The site on this target, a HicB-like antitoxin domain-containing protein from Bacillaceae, poses a problem of mixed chemistry. A helix interleaves charged and aliphatic side chains, while nearby strands and loops expose aromatic rings, so an antibody Fv has to cover greasy surface without stranding charges. All structures and binding outcomes here come from computation, not measurement.

Target: MPMYKFYAMIDREKLDGTGHYMVSFPDVENCFTYGEDMQEAVSNAHDALRELLIVEEQRGKGIPKASKLPDLVLKQGASYVLIEVNTDVKREAV

Starting Fv: VH: QVQLQESGPGLVKPSETLSLTCAVSGYSISGLFSLGWIRQPPGKGLEWIGSIFLTGSTSYNPSLKSRVTISVDTSKNQFSLKLSSVTAADTAVYYCAGEELDDLDSYNWGQGTLVTVSS VL: QSVLTQPPSVSAAPGQKVTISCSGSSSFLKIFYVSWYQQLPGTAPKRLIYDNSERPSGIPDRFSGSKSGTSATLGITGLQTGDEADYYCGTDFAFRASVFGGGTKLEIK

Predicted starting complex, target first:
Amino acid sequence: MPMYKFYAMIDREKLDGTGHYMVSFPDVENCFTYGEDMQEAVSNAHDALRELLIVEEQRGKGIPKASKLPDLVLKQGASYVLIEVNTDVKREAV
Amino acid sequence: QVQLQESGPGLVKPSETLSLTCAVSGYSISGLFSLGWIRQPPGKGLEWIGSIFLTGSTSYNPSLKSRVTISVDTSKNQFSLKLSSVTAADTAVYYCAGEELDDLDSYNWGQGTLVTVSS
Amino acid sequence: QSVLTQPPSVSAAPGQKVTISCSGSSSFLKIFYVSWYQQLPGTAPKRLIYDNSERPSGIPDRFSGSKSGTSATLGITGLQTGDEADYYCGTDFAFRASVFGGGTKLEIK
């Protein structure tokens, strides 16, 4: 099964007036989450990316090309973390 | 066609736990990508409560996260919401919603159920 | 309040057209696909638009959606009295952080 690697951008921006860490992926549209601290933000980034890519593969959509870090336009103050996922899903009870 | 229907008590006392069930029909709940709860206080807008995903992971609205649990019972083809320590501010119409993995057109809401929090 | 801002109300005459805006920061809207929901009086919301501009089956093409910069827009042409409803923009539940706008009441006069 495919292994994917994409950079997450983790930034401390307000979400409804709180100080949460917001997560987005420069190369992956519609992939967004947050965490109350950096550890939770990274864990949620993994889950969000994996879930989105499962959907993209199942629906036959194209998977975006991952950028290398030097090719990204970096936002000052944000952290960039390489997130690795595979889309190997054993169907389970939801 | 996926159909969803909320059920549960219409009246809950302050400080108690609000508990609702969403029954899914026309489709196996284990094949749904996402299942969510949304609420709407009378005369106000929509507020997302939380979701549970095919992977088993959950995500909750930060403002409610400490009080919310969403779970799935695949044997009954149902999923549930528990919201603890309720106050009058939790009075709302509660909706369940679900999205199929295989069909983007299948994003459907239940009819909604009013829950009033009152002594 | 909401990171997505909508006007509280809009009005137009039957047969005319209207647009409803949904504003947010450009950094926020660049990463989201926007959905639009119609809530007729006394009913559950129904999705009109997903993925910024796509219509589910059964939604007529007089409903349209677009997104650019800091704004997403729902357009409704050929207004009918049955279009009188509340309209919400939002993100879909696949985001793990679903967000709704405050809603716009459409009055047909």

Numbering is sequential along each chain. Binder positions are marked VH or VL; other numbered residues belong to the target. The template is the best design so far.

## Mutant 1

VH Asp102Arg gives a better predicted binder. The aspartate only grazes target Gln58, whereas arginine hydrogen-bonds to it, plausibly thanks to its longer reach. VL Ile31 also gains contact with Met22, and VL Thr91 with target Phe32. This mutant becomes the template.

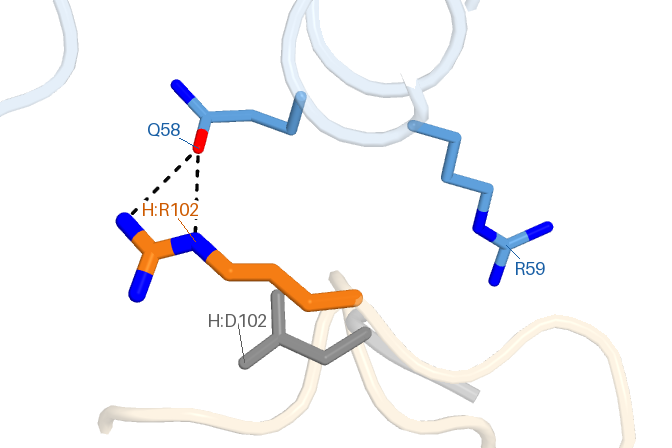
VH Asp102Arg beside target Gln58 and Arg59, with the old side chain gray, the new one orange and target residues blue. These views use one predicted model apiece and draw its polar contacts as dashes; the text follows the consensus of the predictions, so the two can differ.

## Mutant 2

VL Arg96Phe is predicted to be harmful. Arginine lies against Asp47 and Ala48 and forms a salt bridge with Glu51. The ring touches all of these plus Asn44, but in this setting the extra packing apparently cannot repay the lost charge pair.

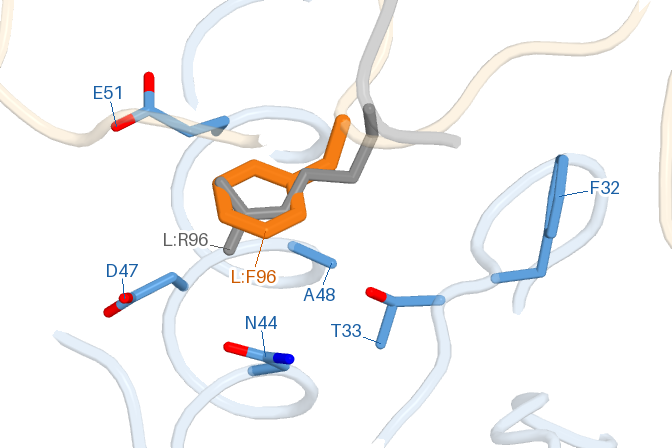
VL Arg96Phe with target Asn44, Asp47, Ala48 and Glu51.

## Mutant 3

With VL Ile31Arg, the Fv is predicted to bind more weakly. Isoleucine nestles against target Met22, Ser24 and Phe32 and shares a backbone hydrogen bond with Asn30. Arginine reaches Glu13 for a salt bridge but keeps only Phe32 of the old partners, and the VH backbone bonds to Arg59 disappear. Fit seems to matter more here than charge.

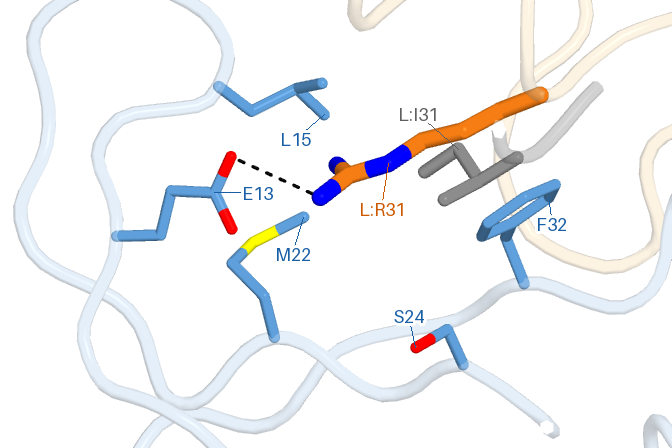
VL Ile31Arg with target Glu13, Met22, Ser24 and Phe32.

## Mutant 4

Combining VH Ser28His, VH Leu32Ile and VL Arg96Glu makes a far poorer predicted binder. VH position 28 has no lasting contact either way, and VH position 32 loses a backbone hydrogen bond to Arg91. The new glutamate sits near Glu51, replacing a salt bridge with like charges. Repulsion is a likely cause, though it is not isolated.

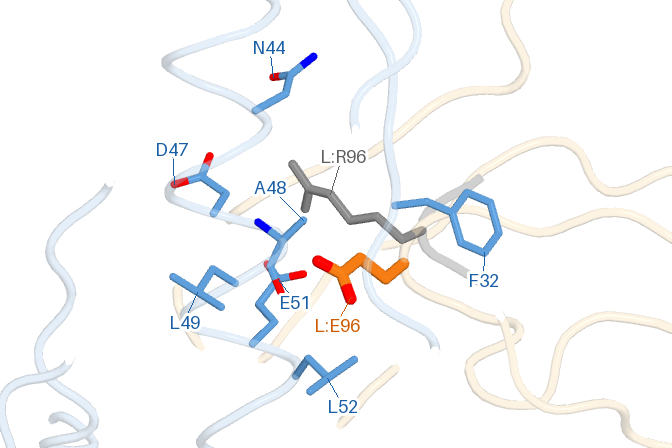
VL Arg96Glu with target Asp47, Ala48 and Glu51.

## Mutant 5

VL Tyr33Pro is predicted to be strongly deleterious. Tyrosine rests on Glu29 and Asn30, with a hydrogen bond to the former and a backbone bond to the latter. Proline touches only target Phe32, and the Fv shifts. Having neither a hydroxyl nor a backbone NH, it is probably ill suited to this polar loop.

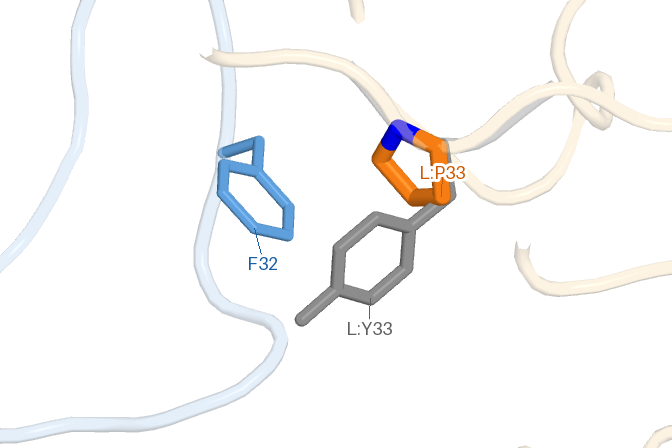
VL Tyr33Pro near target Phe32, with the old binder superimposed on the new pose.

## Mutant 6

VL Phe93Pro is predicted to be neutral. Neither residue makes sustained contact with the target, which may explain why this CDR-H3-independent light-chain position tolerates proline. The template is unchanged.

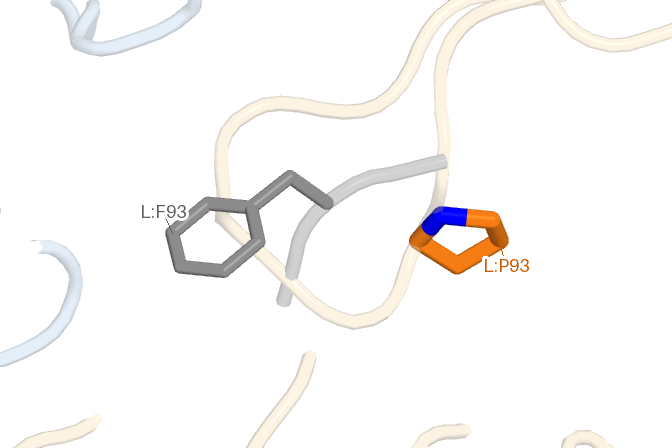
VL Phe93Pro, with the old binder superimposed on the new pose and no target residue close enough to draw.

## Mutant 7

The mutant carrying VH Phe53Leu, Leu54Asp and Tyr60Asp is expected to be a much weaker binder. In the template, VH Phe53 meets Glu51, VH Leu54 meets Val89 and Arg91, and VH Tyr60 makes a backbone bond to Tyr34. The mutant cannot be placed reliably, so its contacts offer no explanation. Adding carboxylates near an acidic helix may contribute.

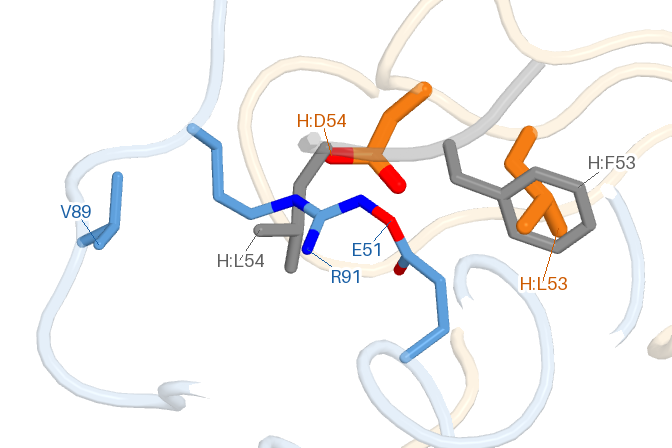
VH Leu54Asp and Phe53Leu with target Glu51, Val89 and Arg91.

## Mutant 8

VL Ala97Pro yields a poorer predicted binder. Alanine fits against target Phe32 and Tyr34, while proline merely brushes Thr33 and Tyr34. Its constrained backbone may keep CDR-L3 from settling onto the rings.

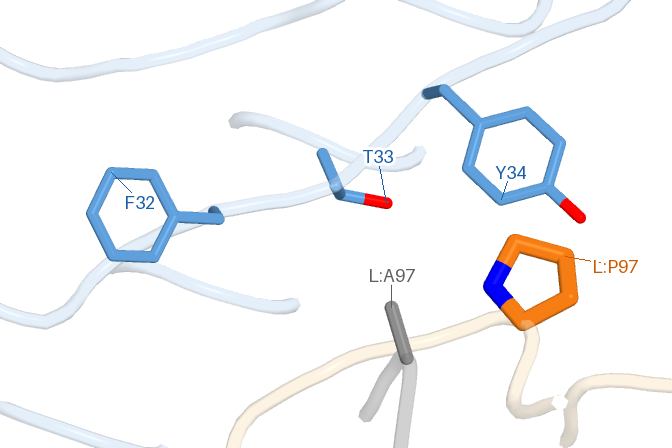
VL Ala97Pro with target Phe32, Thr33 and Tyr34.

## Mutant 9

VH Leu104Ala is predicted to be beneficial. Leucine leans on Arg59, which alanine hardly reaches, but nearby VH Leu101 gains contact with Ile54. Removing bulk may let CDR-H3 seat better, although some packing is lost elsewhere. The substitution joins VH Asp102Arg in the template.

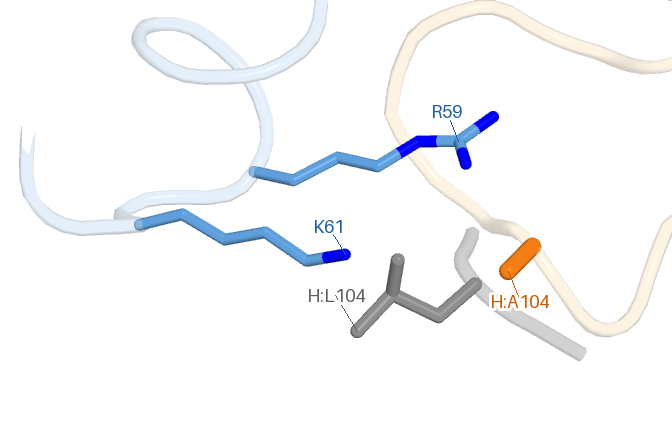
VH Leu104Ala with target Arg59 and Lys61.

## Mutant 10

VH Leu54Tyr is predicted to be deleterious. In the present template the leucine has no stable partner, and tyrosine adds contact with Val89. The contacts do not explain the decline.

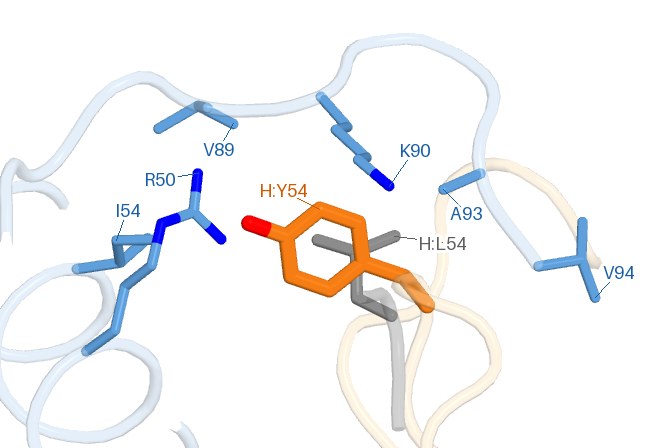
VH Leu54Tyr with target Arg50, Ile54 and Val89.

## Mutant 11

VL Phe32Ile is predicted to be harmless. Both side chains lie against the target's own Phe32, suggesting that hydrophobic contact suffices without an aromatic ring. It is not carried forward.

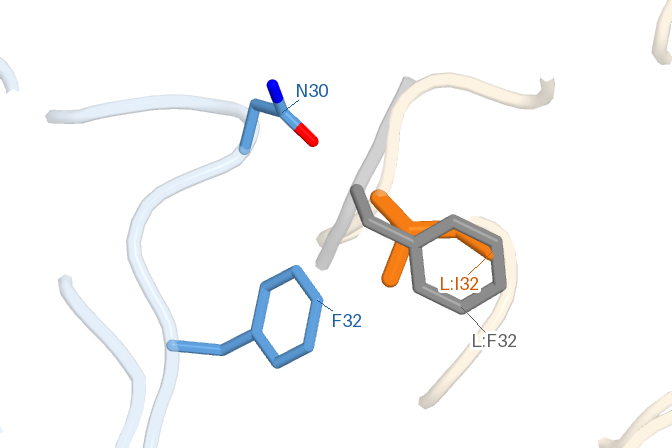
VL Phe32Ile with target Asn30 and Phe32.

## Mutant 12

Predicted binding is about the same with VH Phe33His. Phenylalanine spans Glu51 and Val55, while histidine retains only Val55, so this particular contact with Glu51 looks dispensable. The template keeps phenylalanine.

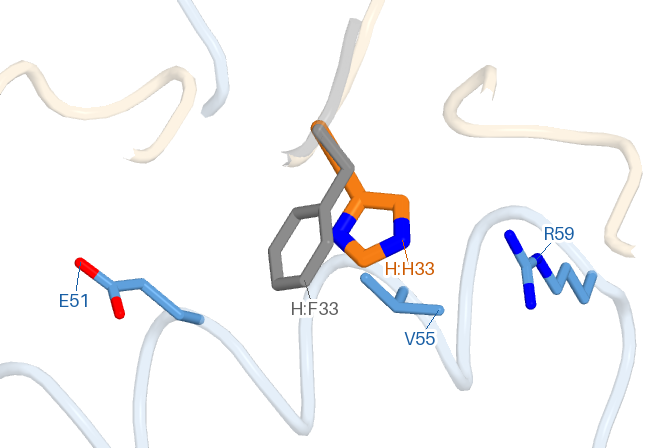
VH Phe33His with target Glu51, Val55 and Arg59.

## Mutant 13

With VH Leu54Val, VH Tyr60Asp and VL Ala97Gly, the Fv is expected to be a weaker binder. VH position 54 stays disengaged, the aspartate loses tyrosine's backbone bond to Tyr34, and glycine gives up alanine's contact with target Phe32. The Fv also moves. A looser hold on the aromatic patch is plausible, but no single substitution can be blamed.

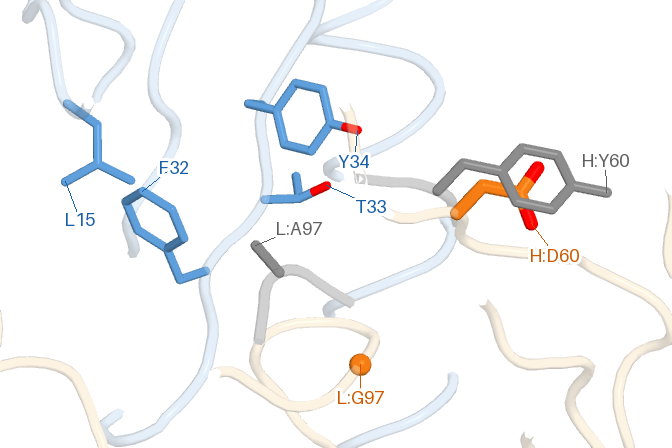
VH Tyr60Asp and VL Ala97Gly with target Leu15, Phe32, Thr33 and Tyr34.

## Mutant 14

VL Ile31Tyr is predicted to be harmful. The backbone bond to Asn30 survives, but the packing against target Ser24 and Phe32 does not. As with arginine, a larger side chain seems to fit less well than compact, branched isoleucine.

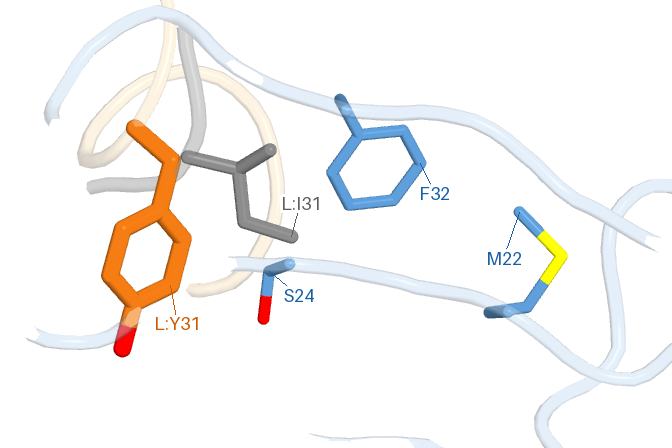
VL Ile31Tyr with target Met22, Ser24 and Phe32.

## Mutant 15

The mutant combining VH Leu54Tyr, VL Phe95Thr and VL Arg96Phe is predicted to bind more tightly. Where leucine had no partner, tyrosine contacts Ile54, hydrogen-bonds to Arg91 and makes a backbone bond to Glu51. Neighbouring VH Thr55 gains a backbone bond to Glu51 too. VL Thr95 settles against Asn30, which phenylalanine only skimmed, and VL Phe96 covers Asp47, Ala48 and Glu51 in place of the salt bridge.

VH Leu54Tyr and VL Arg96Phe are each predicted to be harmful alone, and VL Phe95Thr is never tried separately. The threonine could supply the gain, or the substitutions could cooperate. All three enter the template.

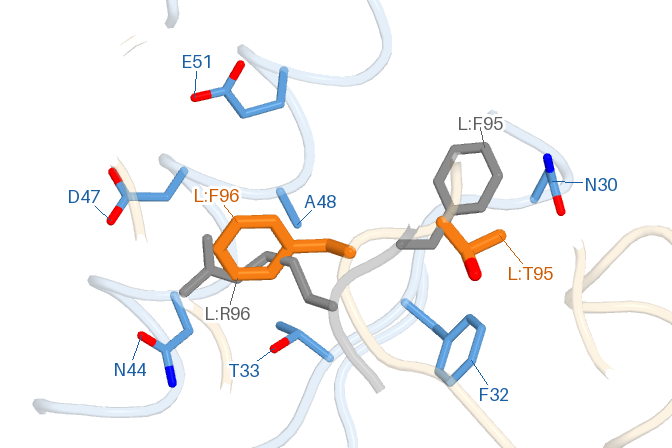
VL Arg96Phe and Phe95Thr with target Asn30, Asp47, Ala48 and Glu51.

## Mutant 16

Together, VH Glu99Gln, VL Phe32Leu and VL Ala97Leu are predicted to be neutral. Glutamine forfeits the salt bridge to Arg59, VL Leu32 maintains contact with target Phe32, and VL Leu97 adds Met22 to alanine's aromatic partners. Extra packing may offset the lost charge pair. The template stays as it is.

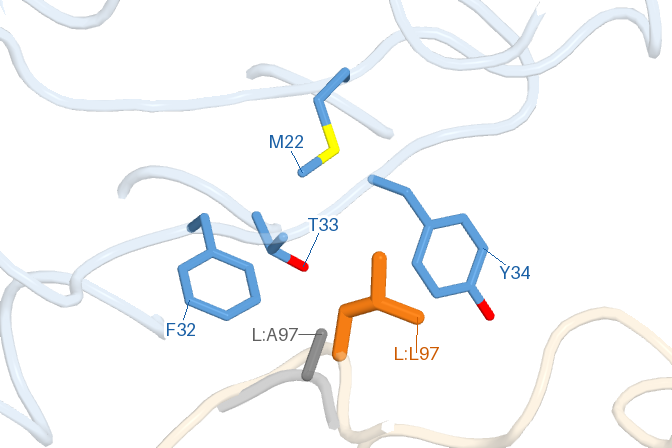
VL Ala97Leu with target Met22, Phe32, Thr33 and Tyr34.

## What the predictions favor

The best design is mutant 15, a far better predicted binder than the starting Fv, with a confidently modelled interface. It carries VH Leu54Tyr, Asp102Arg and Leu104Ala, plus VL Phe95Thr and Arg96Phe.

Final Fv: VH: QVQLQESGPGLVKPSETLSLTCAVSGYSISGLFSLGWIRQPPGKGLEWIGSIFYTGSTSYNPSLKSRVTISVDTSKNQFSLKLSSVTAADTAVYYCAGEELRDADSYNWGQGTLVTVSS VL: QSVLTQPPSVSAAPGQKVTISCSGSSSFLKIFYVSWYQQLPGTAPKRLIYDNSERPSGIPDRFSGSKSGTSATLGITGLQTGDEADYYCGTDFATFASVFGGGTKLEIK

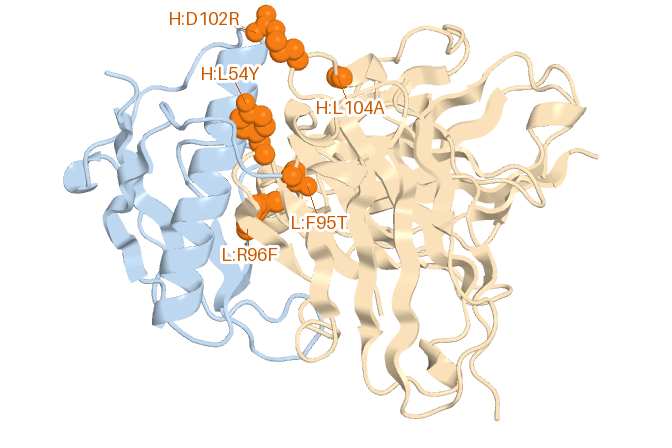
The final complex, with the target pale blue, the binder pale orange and side chains that differ from the start as orange spheres.

Near target Gln58 and Arg59, the predictions favor a long hydrogen-bond donor at VH 102 and a small residue at VH 104, with VH Leu101 lying along the helix. Around Glu51, they favor hydrogen bonds from CDR-H2, with VH Tyr54, VL Thr95 and VL Phe96 taken as a set. Outside that set, arginine is preferred to phenylalanine at VL 96.

On the aromatic patch and its adjoining loop, they favor compact, hydrophobic VL Ile31, hydrogen-bonding VL Tyr33 and nonpolar contact from VL 32 and 97. They argue against larger residues at VL 31, proline at VL 33 or 97 and, less certainly because the evidence comes from combinations, new carboxylates at VL 96 or in CDR-H2.